A binder for this target faces mixed chemistry. The chosen surface sets broad aromatic side chains beside a crowd of acidic ones, and between them run loops whose backbone groups can still form hydrogen bonds. A good partner must decide where to offer flat, greasy area, where to offer charge, and where to reach the backbone, all from one small fold. The target is a phage protein from Gemmataceae, shown here as a sequence that may be only one of its domains. The binder is a 76-residue miniprotein.

Target sequence: MRPRYLHQEFDRCLLSLDGHDYPTEYRWLRAHGFKGLTPWHCLDDASVAAGWRREFAAEAGGGSIPVRDILPFAYAQHTDDVAGFVVSGGTVTPQVCVAHLTWSGKPEEPGWPSCVLFPGVWDWFRAACAESQEWCSPEELTDLTDNIMD

Starting binder sequence: MTREERAALRRFVFRARYLAKQGEISPELKAELIAGAEAHDMPDGDTVVRAYDERGRLLAVFRVNPIGRTDLELLV

Co-folded model of the target and the binder:
Amino acid sequence: MRPRYLHQEFDRCLLSLDGHDYPTEYRWLRAHGFKGLTPWHCLDDASVAAGWRREFAAEAGGGSIPVRDILPFAYAQHTDDVAGFVVSGGTVTPQVCVAHLTWSGKPEEPGWPSCVLFPGVWDWFRAACAESQEWCSPEELTDLTDNIMD
Amino acid sequence: MTREERAALRRFVFRARYLAKQGEISPELKAELIAGAEAHDMPDGDTVVRAYDERGRLLAVFRVNPIGRTDLELLV
Repeated sequence: MRPRYLHQEFDRCLLSLDGHDYPTEYRWLRAHGFKGLTPWHCLDDASVAAGWRREFAAEAGGGSIPVRDILPFAYAQHTDDVAGFVVSGGTVTPQVCVAHLTWSGKPEEPGWPSCVLFPGVWDWFRAACAESQEWCSPEELTDLTDNIMD
Repeated sequence: MTREERAALRRFVFRARYLAKQGEISPELKAELIAGAEAHDMPDGDTVVRAYDERGRLLAVFRVNPIGRTDLELLV
């Protein structure tokens, strides 16, 4: 009998949503144990991810966002930013949209919501690394080690 | 404390740190908010964090809805 070498939490990862598979490069990151990189956290609850998808679609028509639909994969803890793969013509593309949504219950301002587009998840990941470096500190590290959250 | 309550507290701490990093609140207010924060799941599915000072004065109310969108009201 052969042992399985999958990351122990990989079978709990959200790898499809609403009939769409997440792109191979995202599955690759998750297979290697990527769960997030402060401030970003991967979405692993399908109902939550579907909720973010619905919220994005509702706001996309009211701002300067050129994207109408996404397959969400992560959210930012310090804001209500969401990252998702662009869905176009019913097809998940490799392009990533990071949307800066309005805070719940706040009126939209001119130019909001807005987004930043990346050619693929590797481009997003490089940007997330740069952002995470700005958060890196002994204080933040202590919080991570004290939070053994599921 | 429930899993949702713990998660909401973490979000609140992160928001307070973010606001302090942006210069929107002082380091002293940030510390006070974090020290006095209490989270409670609500019947409507929201989780509410209230932060109190040492005298019991309410400093902030922070809501997290079921999908994780947030709303912060600073009262000081």

The structures and the outcomes below were all computed; they are reasoned guesses from a model, not measurements.

In the starting model, the binder's helix 1 lay across the target's Y75, Q77, H78 and W135, while I67, R69 and T70 reached W52, the acids E55 and E59, and D80. Each candidate below changed two residues of the best design so far.

## Candidate 1: F14->W/E4->A

If F14->W/E4->A were made, binding of this binder to the target would probably be improved. Both mutations sat in helix 1. F14 had rested on the target's T38, Q77, H78 and W135; W14 kept all four and added E140 and L144. E4 touched nothing steadily, before or after. The larger aromatic surface of tryptophan may explain the gain. This candidate became the best design so far.

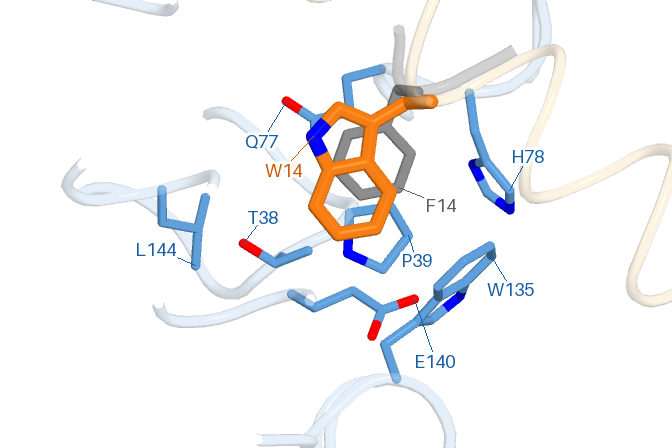
Close-up of F14->W, with the old side chain in gray, the new one in orange and target residues T38, P39, Q77, H78, W135, E140 and L144 in blue. Throughout, dashed lines are the polar contacts of just the one model drawn; the text goes by what most predictions agree on, which may be fewer bonds.

## Candidate 2: L72->F/F12->A

With L72->F/F12->A, the binder was predicted to hold the target much more firmly. L72, in strand 4, had made no steady contact. F72 lay against the target's W103, and its backbone hydrogen-bonded with that of S104. F12, in helix 1, had no steady contact as phenylalanine or as alanine. An aromatic ring meeting W103 is a plausible source of the gain, though the pair was never separated. The new design was carried forward.

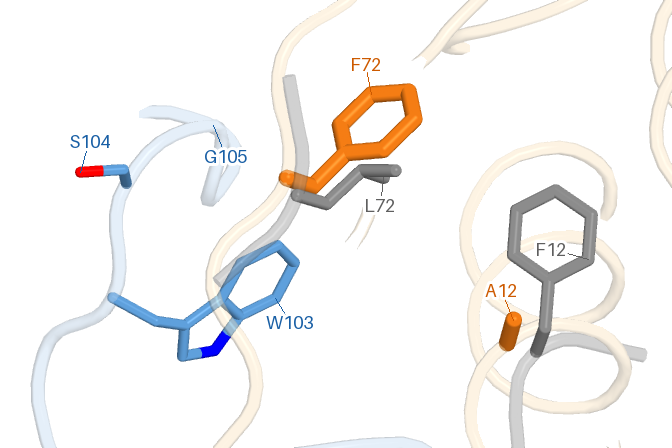
Close-up of L72->F and F12->A, with target residues W103, S104 and G105.

## Candidate 3: R3->P/E38->I

Introduced into this binder, R3->P/E38->I was a large setback for predicted binding. R3, near the start of helix 1, had only grazed the target's D150, and P3 lost even that. Position 38, in strand 1, touched nothing either way. W14 also lost T38 and W135. Proline fits poorly within helices, so it may have disturbed helix 1, but the direct contacts do not account for so large a drop. The best design so far stayed as it was.

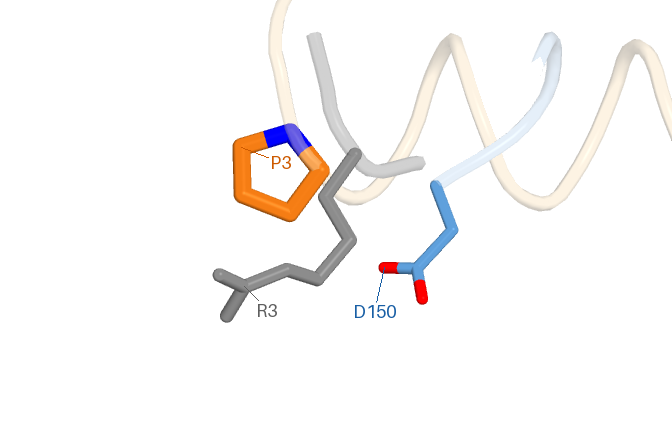
Close-up of R3->P, with target residue D150.

## Candidate 4: R15->Q/R10->L

If R15->Q/R10->L were made, predicted binding of this binder to the target would probably be badly compromised. In helix 1, R15 had paired with the target's D80 and hydrogen-bonded to the backbone of H78. Q15 still touched H78 and W103 but lost both of those bonds. R10 had hydrogen-bonded to the backbone of D143; L10 made only glancing contacts. Losing positive charge beside D80 probably hurt, though two arginines went at once. The candidate was dropped.

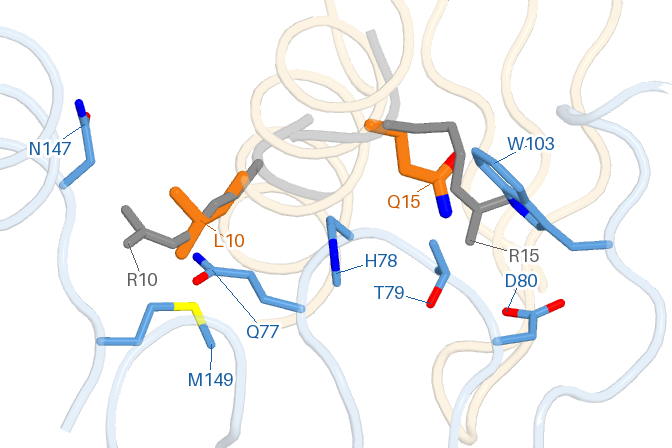
Close-up of R15->Q and R10->L, with target residues Q77, H78, T79, D80, W103, N147 and M149.

## Candidate 5: A7->F/H40->T

With A7->F/H40->T, the binder held the target more firmly in the model. A7, in helix 1, had just brushed the target's M149, whereas F7 lay against Y75. Position 40, in strand 1, had no steady contact before or after. R15 also gained a hydrogen bond to the backbone of T79. The contact between two aromatic rings, F7 and Y75, is the likeliest reason for the gain. This became the best design so far.

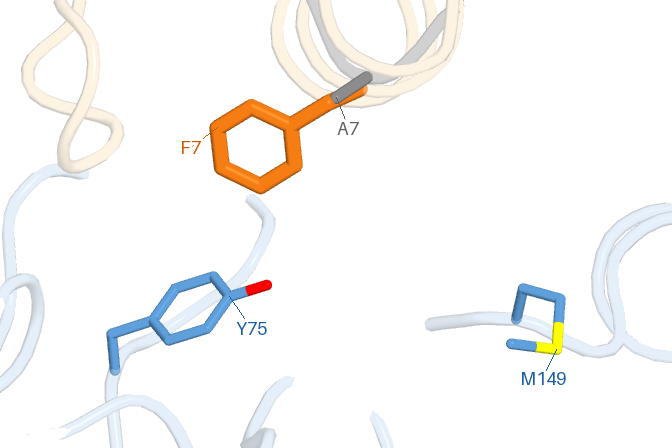
Close-up of A7->F, with target residues Y75 and M149.

## Candidate 6: R17->H/E24->Y

Introduced into this binder, R17->H/E24->Y was a setback for predicted binding. R17, in helix 1, had touched the target's W135 and formed salt bridges with E140 and D143. H17 stayed near all three but offered the acids hydrogen bonds instead. In the loop after the helix, Y24 kept E24's contact with P107. Histidine is mostly uncharged at neutral pH, so it probably answered the acids less well. The best design so far was unchanged.

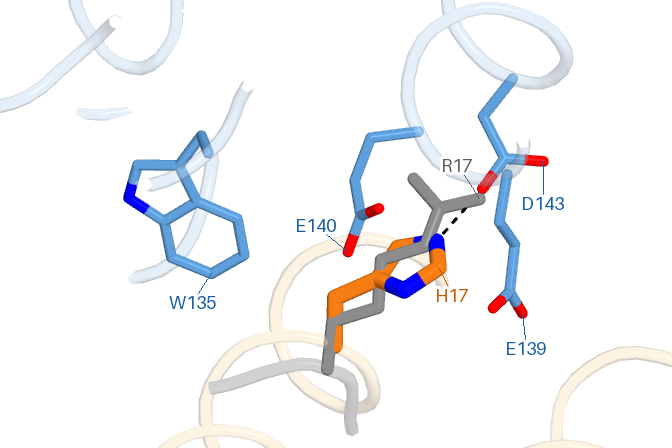
Close-up of R17->H, with target residues W135, E139, E140 and D143.

## Candidate 7: R11->E/R10->D

If R11->E/R10->D were made, binding of this binder to the target would probably be severely compromised. R11 had paired with the target's D80, hydrogen-bonded to the backbone of A76, Q77 and T79, and touched Y75. E11 kept only hydrogen bonds to Y75 and Q77 and contact with Q77. R10 had bridged to D150; D10 merely grazed Q77. Placing negative charges near target acids likely caused repulsion. Nothing was carried forward.

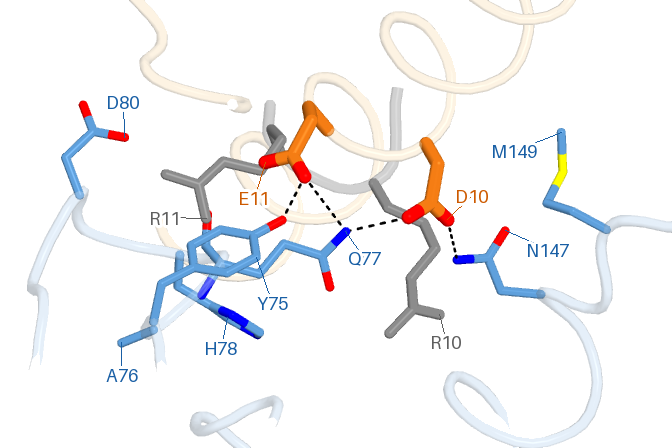
Close-up of R11->E and R10->D, with target residues Y75, A76, Q77, H78, D80, N147 and M149.

## Candidate 8: R69->Q/R15->E

With R69->Q/R15->E, the binder was predicted to hold the target far less firmly. R69, in strand 4, had bridged to the target's E55, E59 and D80, hydrogen-bonded to the backbone of T102, and lain against W52. R15 had also paired with D80. The model could not place either replacement reliably, so no new contacts can be described. Removing one positive charge and reversing another beside these acids offers a reasonable explanation. The best design so far stood.

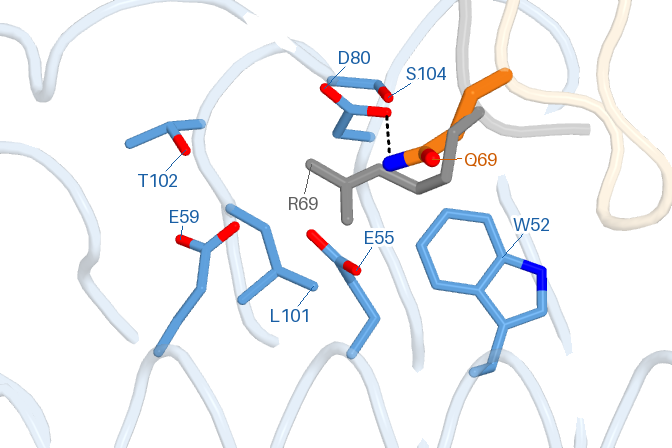
Close-up of R69->Q, with target residues W52, E55, E59, D80, L101, T102 and S104.

## Candidate 9: R69->Y/D71->N

Introduced into this binder, R69->Y/D71->N was a large setback for predicted binding. Y69 still touched the target's W52 and D80 and hydrogen-bonded to E59, but the three salt bridges and the bond to T102's backbone were gone. Nearby in strand 4, N71 touched S104 without D71's hydrogen bond to its backbone. Tyrosine has aromatic surface but no positive charge, which probably mattered among these acids. The candidate was set aside.

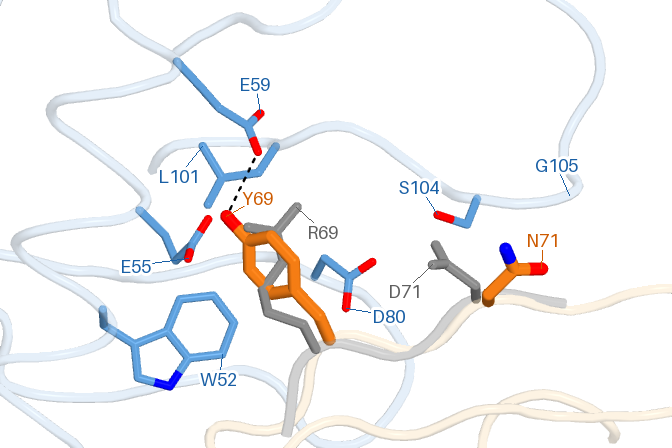
Close-up of R69->Y and D71->N, with target residues W52, E55, E59, D80, L101, S104 and G105.

## Candidate 10: W14->L/R3->V

If W14->L/R3->V were made, predicted binding of this binder to the target would probably be greatly compromised. L14 kept contact with the target's Q77, H78 and W135 but lost T38 and E140. Position 3 had no steady contact with either residue. R11 and R15 also each lost a backbone hydrogen bond, to Q77 and T79 respectively. Leucine's smaller, non-aromatic side chain probably covered this patch less well. The best design so far was kept.

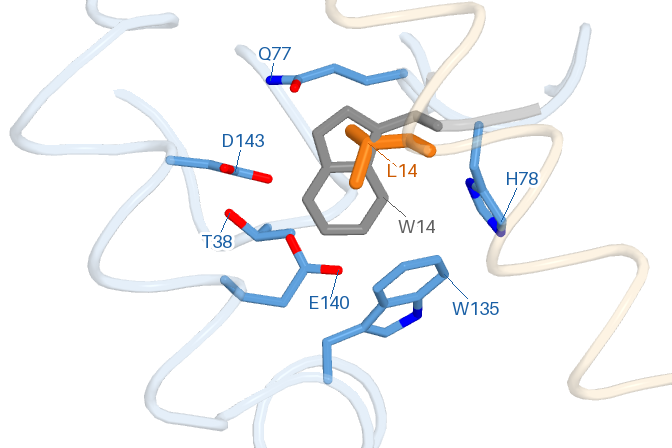
Close-up of W14->L, with target residues T38, Q77, H78, W135, E140 and D143.

## Candidate 11: R69->K/R15->Y

With R69->K/R15->Y, the binder held the target far less firmly, according to the model. K69 kept its bridge to the target's E59 and its bond to the backbone of T102, but lost the bridges to E55 and D80. Y15 still touched H78, T79 and W103 and hydrogen-bonded to D80, without a charge to pair with it. Fewer charge pairs may explain the drop, but the two mutations cannot be weighed separately. The candidate was not kept.

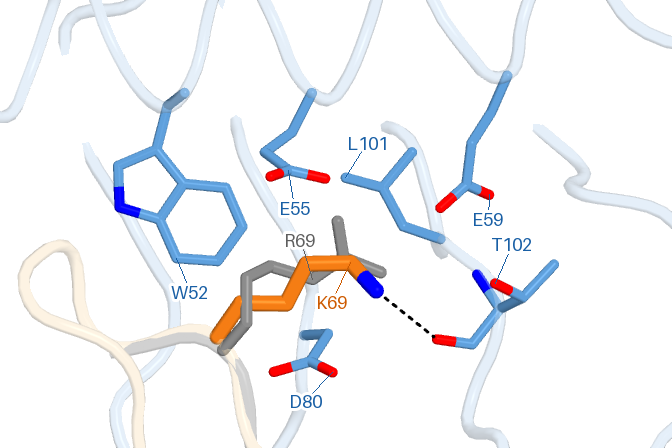
Close-up of R69->K, with target residues W52, E55, E59, D80, L101 and T102.

## Candidate 12: W14->R/D71->R

Introduced into this binder, W14->R/D71->R was a large setback for predicted binding. R14 bridged to the target's D143 and hydrogen-bonded to Q77, but gave up T38, W135 and E140. R71 touched W103 and lost D71's contact and hydrogen bond with S104. The new charge pair at position 14 apparently did not repay the lost aromatic surface, although the change at 71 may have contributed. The best design so far remained in place.

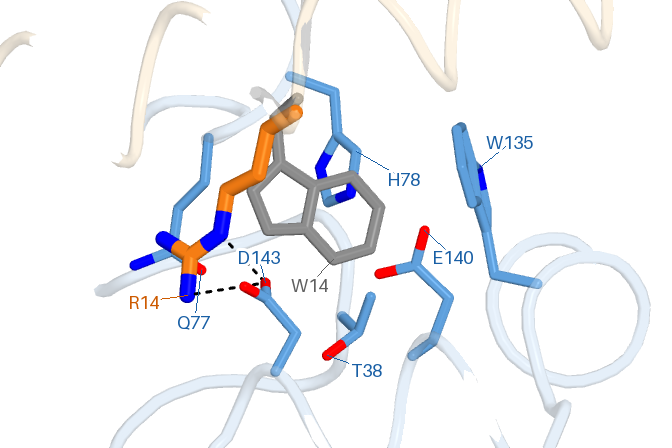
Close-up of W14->R, with target residues T38, Q77, H78, W135, E140 and D143.

## Candidate 13: W14->F/L33->M

If W14->F/L33->M were made, binding of this binder to the target would probably be compromised. F14 kept the target's T38, Q77, H78 and W135, losing only E140. Position 33, in helix 2, had no steady contact before or after. The smaller ring probably gave up useful area, in line with the first candidate, where the reverse change accompanied a gain. The candidate was dropped.

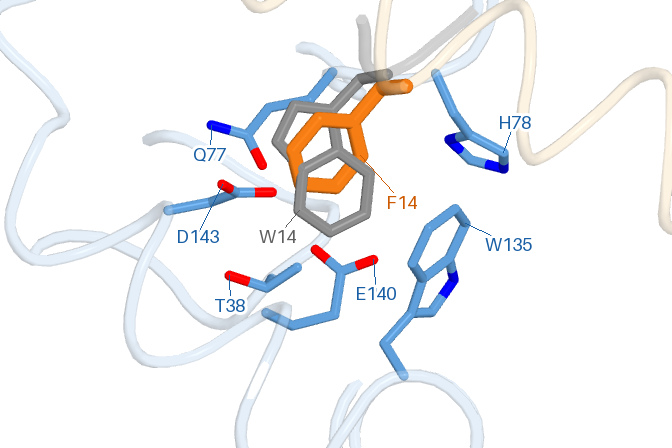
Close-up of W14->F, with target residues T38, Q77, H78, W135, E140 and D143.

## Candidate 14: R10->V/D71->E

With R10->V/D71->E, the binder was predicted to hold the target about as firmly as before. V10 lost R10's salt bridge with the target's D150 and touched Q77 instead. E71 kept the hydrogen bond to S104's backbone, added one to its side chain, and reached W103. Glutamate preserved aspartate's charge, which may be why position 71 tolerated it. Either both changes mattered little or they offset each other. The best design so far was retained.

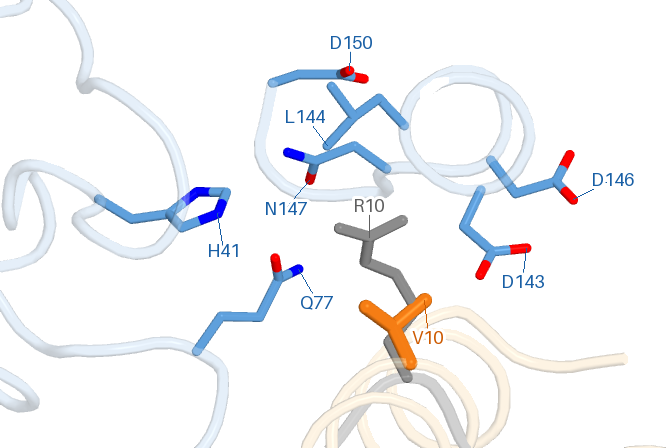
Close-up of R10->V, with target residues H41, Q77, D143, L144, D146, N147 and D150.

## Candidate 15: R69->Y/R10->A

Introduced into this binder, R69->Y/R10->A was a large setback for predicted binding. This time Y69 touched only the target's D80 and T102, with none of R69's salt bridges. A10 exchanged the bridge to D150 for contact with I148. The loss of positive charge at 69 is again a likely contributor, since a tyrosine there also accompanied a large drop in candidate 9. The design was not carried forward.

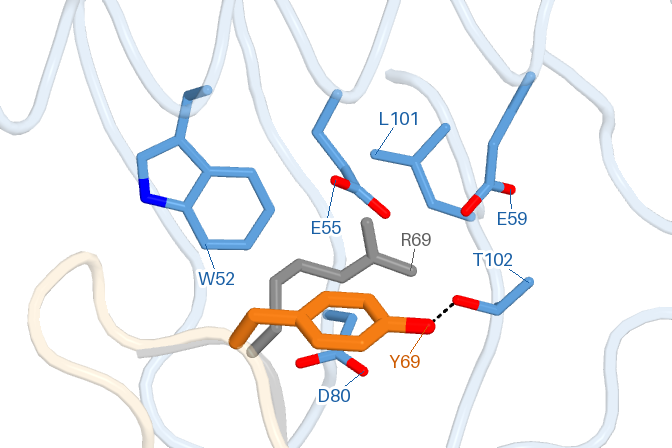
Close-up of R69->Y, with target residues W52, E55, E59, D80, L101 and T102.

## Candidate 16: R11->K/R15->Y

If R11->K/R15->Y were made, predicted binding of this binder to the target would probably be badly compromised. K11 kept the hydrogen bonds to the backbone of the target's A76, Q77 and T79, but lost Y75 and the bridge to D80. Y15 only skimmed H78. With both arginines replaced, D80 lost two charge partners, which probably hurt; the share of each is unknown. The best design so far was unchanged.

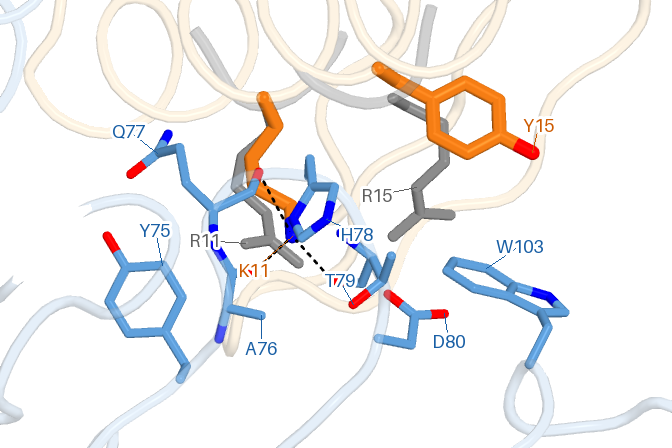
Close-up of R11->K and R15->Y, with target residues Y75, A76, Q77, H78, T79, D80 and W103.

## Candidate 17: L19->Y/K30->R

With L19->Y/K30->R, the binder held the target less firmly in the model. In helix 1, Y19 grazed the target's W103 much as L19 had. In helix 2, R30 turned a slight contact with E139 into a salt bridge. Meanwhile R15 and Y18 both lost W103. The bulkier tyrosine may have crowded that area, but the contacts do not settle it. The candidate was set aside.

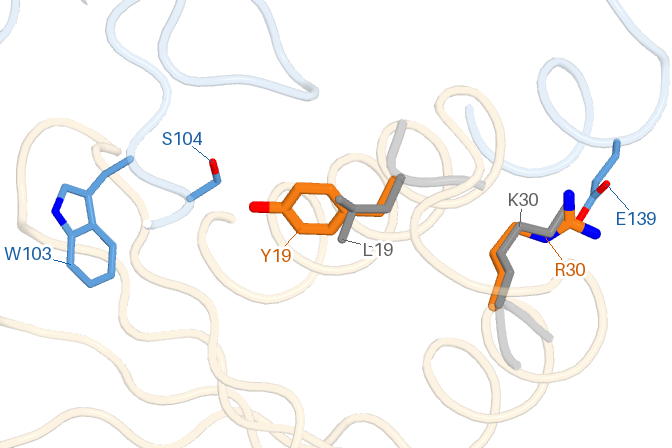
Close-up of L19->Y and K30->R, with target residues W103, S104 and E139.

## The final design

The best design overall was the one reached with A7->F/H40->T, which also carried F14->W/E4->A and L72->F/F12->A. It was predicted to bind far better than the start.

Final binder sequence: MTRAERFALRRAVWRARYLAKQGEISPELKAELIAGAEATDMPDGDTVVRAYDERGRLLAVFRVNPIGRTDFELLV

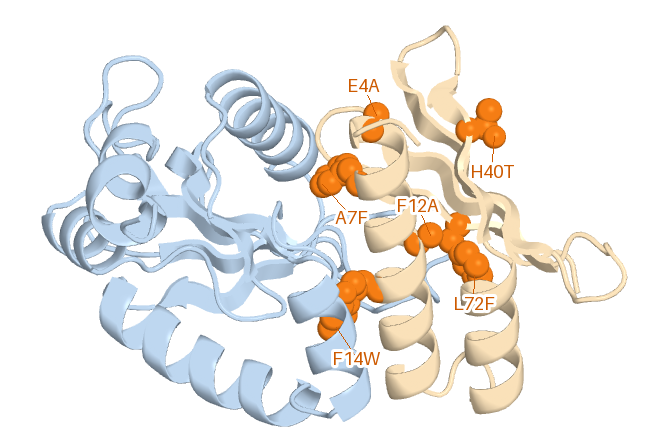
The whole final complex, with the target in pale blue, the binder in pale orange and the side chains that differ from the start as orange spheres.

## What this target wants from a binder

The predictions favor a helix that brings both aromatic surface and positive charge. Position 14 is the clearest case: tryptophan did best against T38, Q77, H78 and W135, while phenylalanine, leucine and arginine all came with losses. Aromatic side chains at 7, facing Y75, and at 72, near W103, also accompanied gains.

Arginine is favored at 11, 15 and 69, where it meets D80; position 69 also answers E55 and E59. Every replacement tried there came with a large loss, including lysine at 11 and 69, but always beside a second mutation, so their separate costs remain uncertain. Arginine at 17 suits E140 and D143, with the same caution.

Position 10 looks more forgiving, since valine there appeared in a neutral pair. At 71, an acidic residue that can hydrogen-bond to the backbone of S104 seems suitable.

The predictions advise against putting negative charge opposite the target's acids, trading the tryptophan at 14 for something smaller or charged, and placing proline early in helix 1. They also caution that one new salt bridge, like that of R30 with E139, need not improve the whole.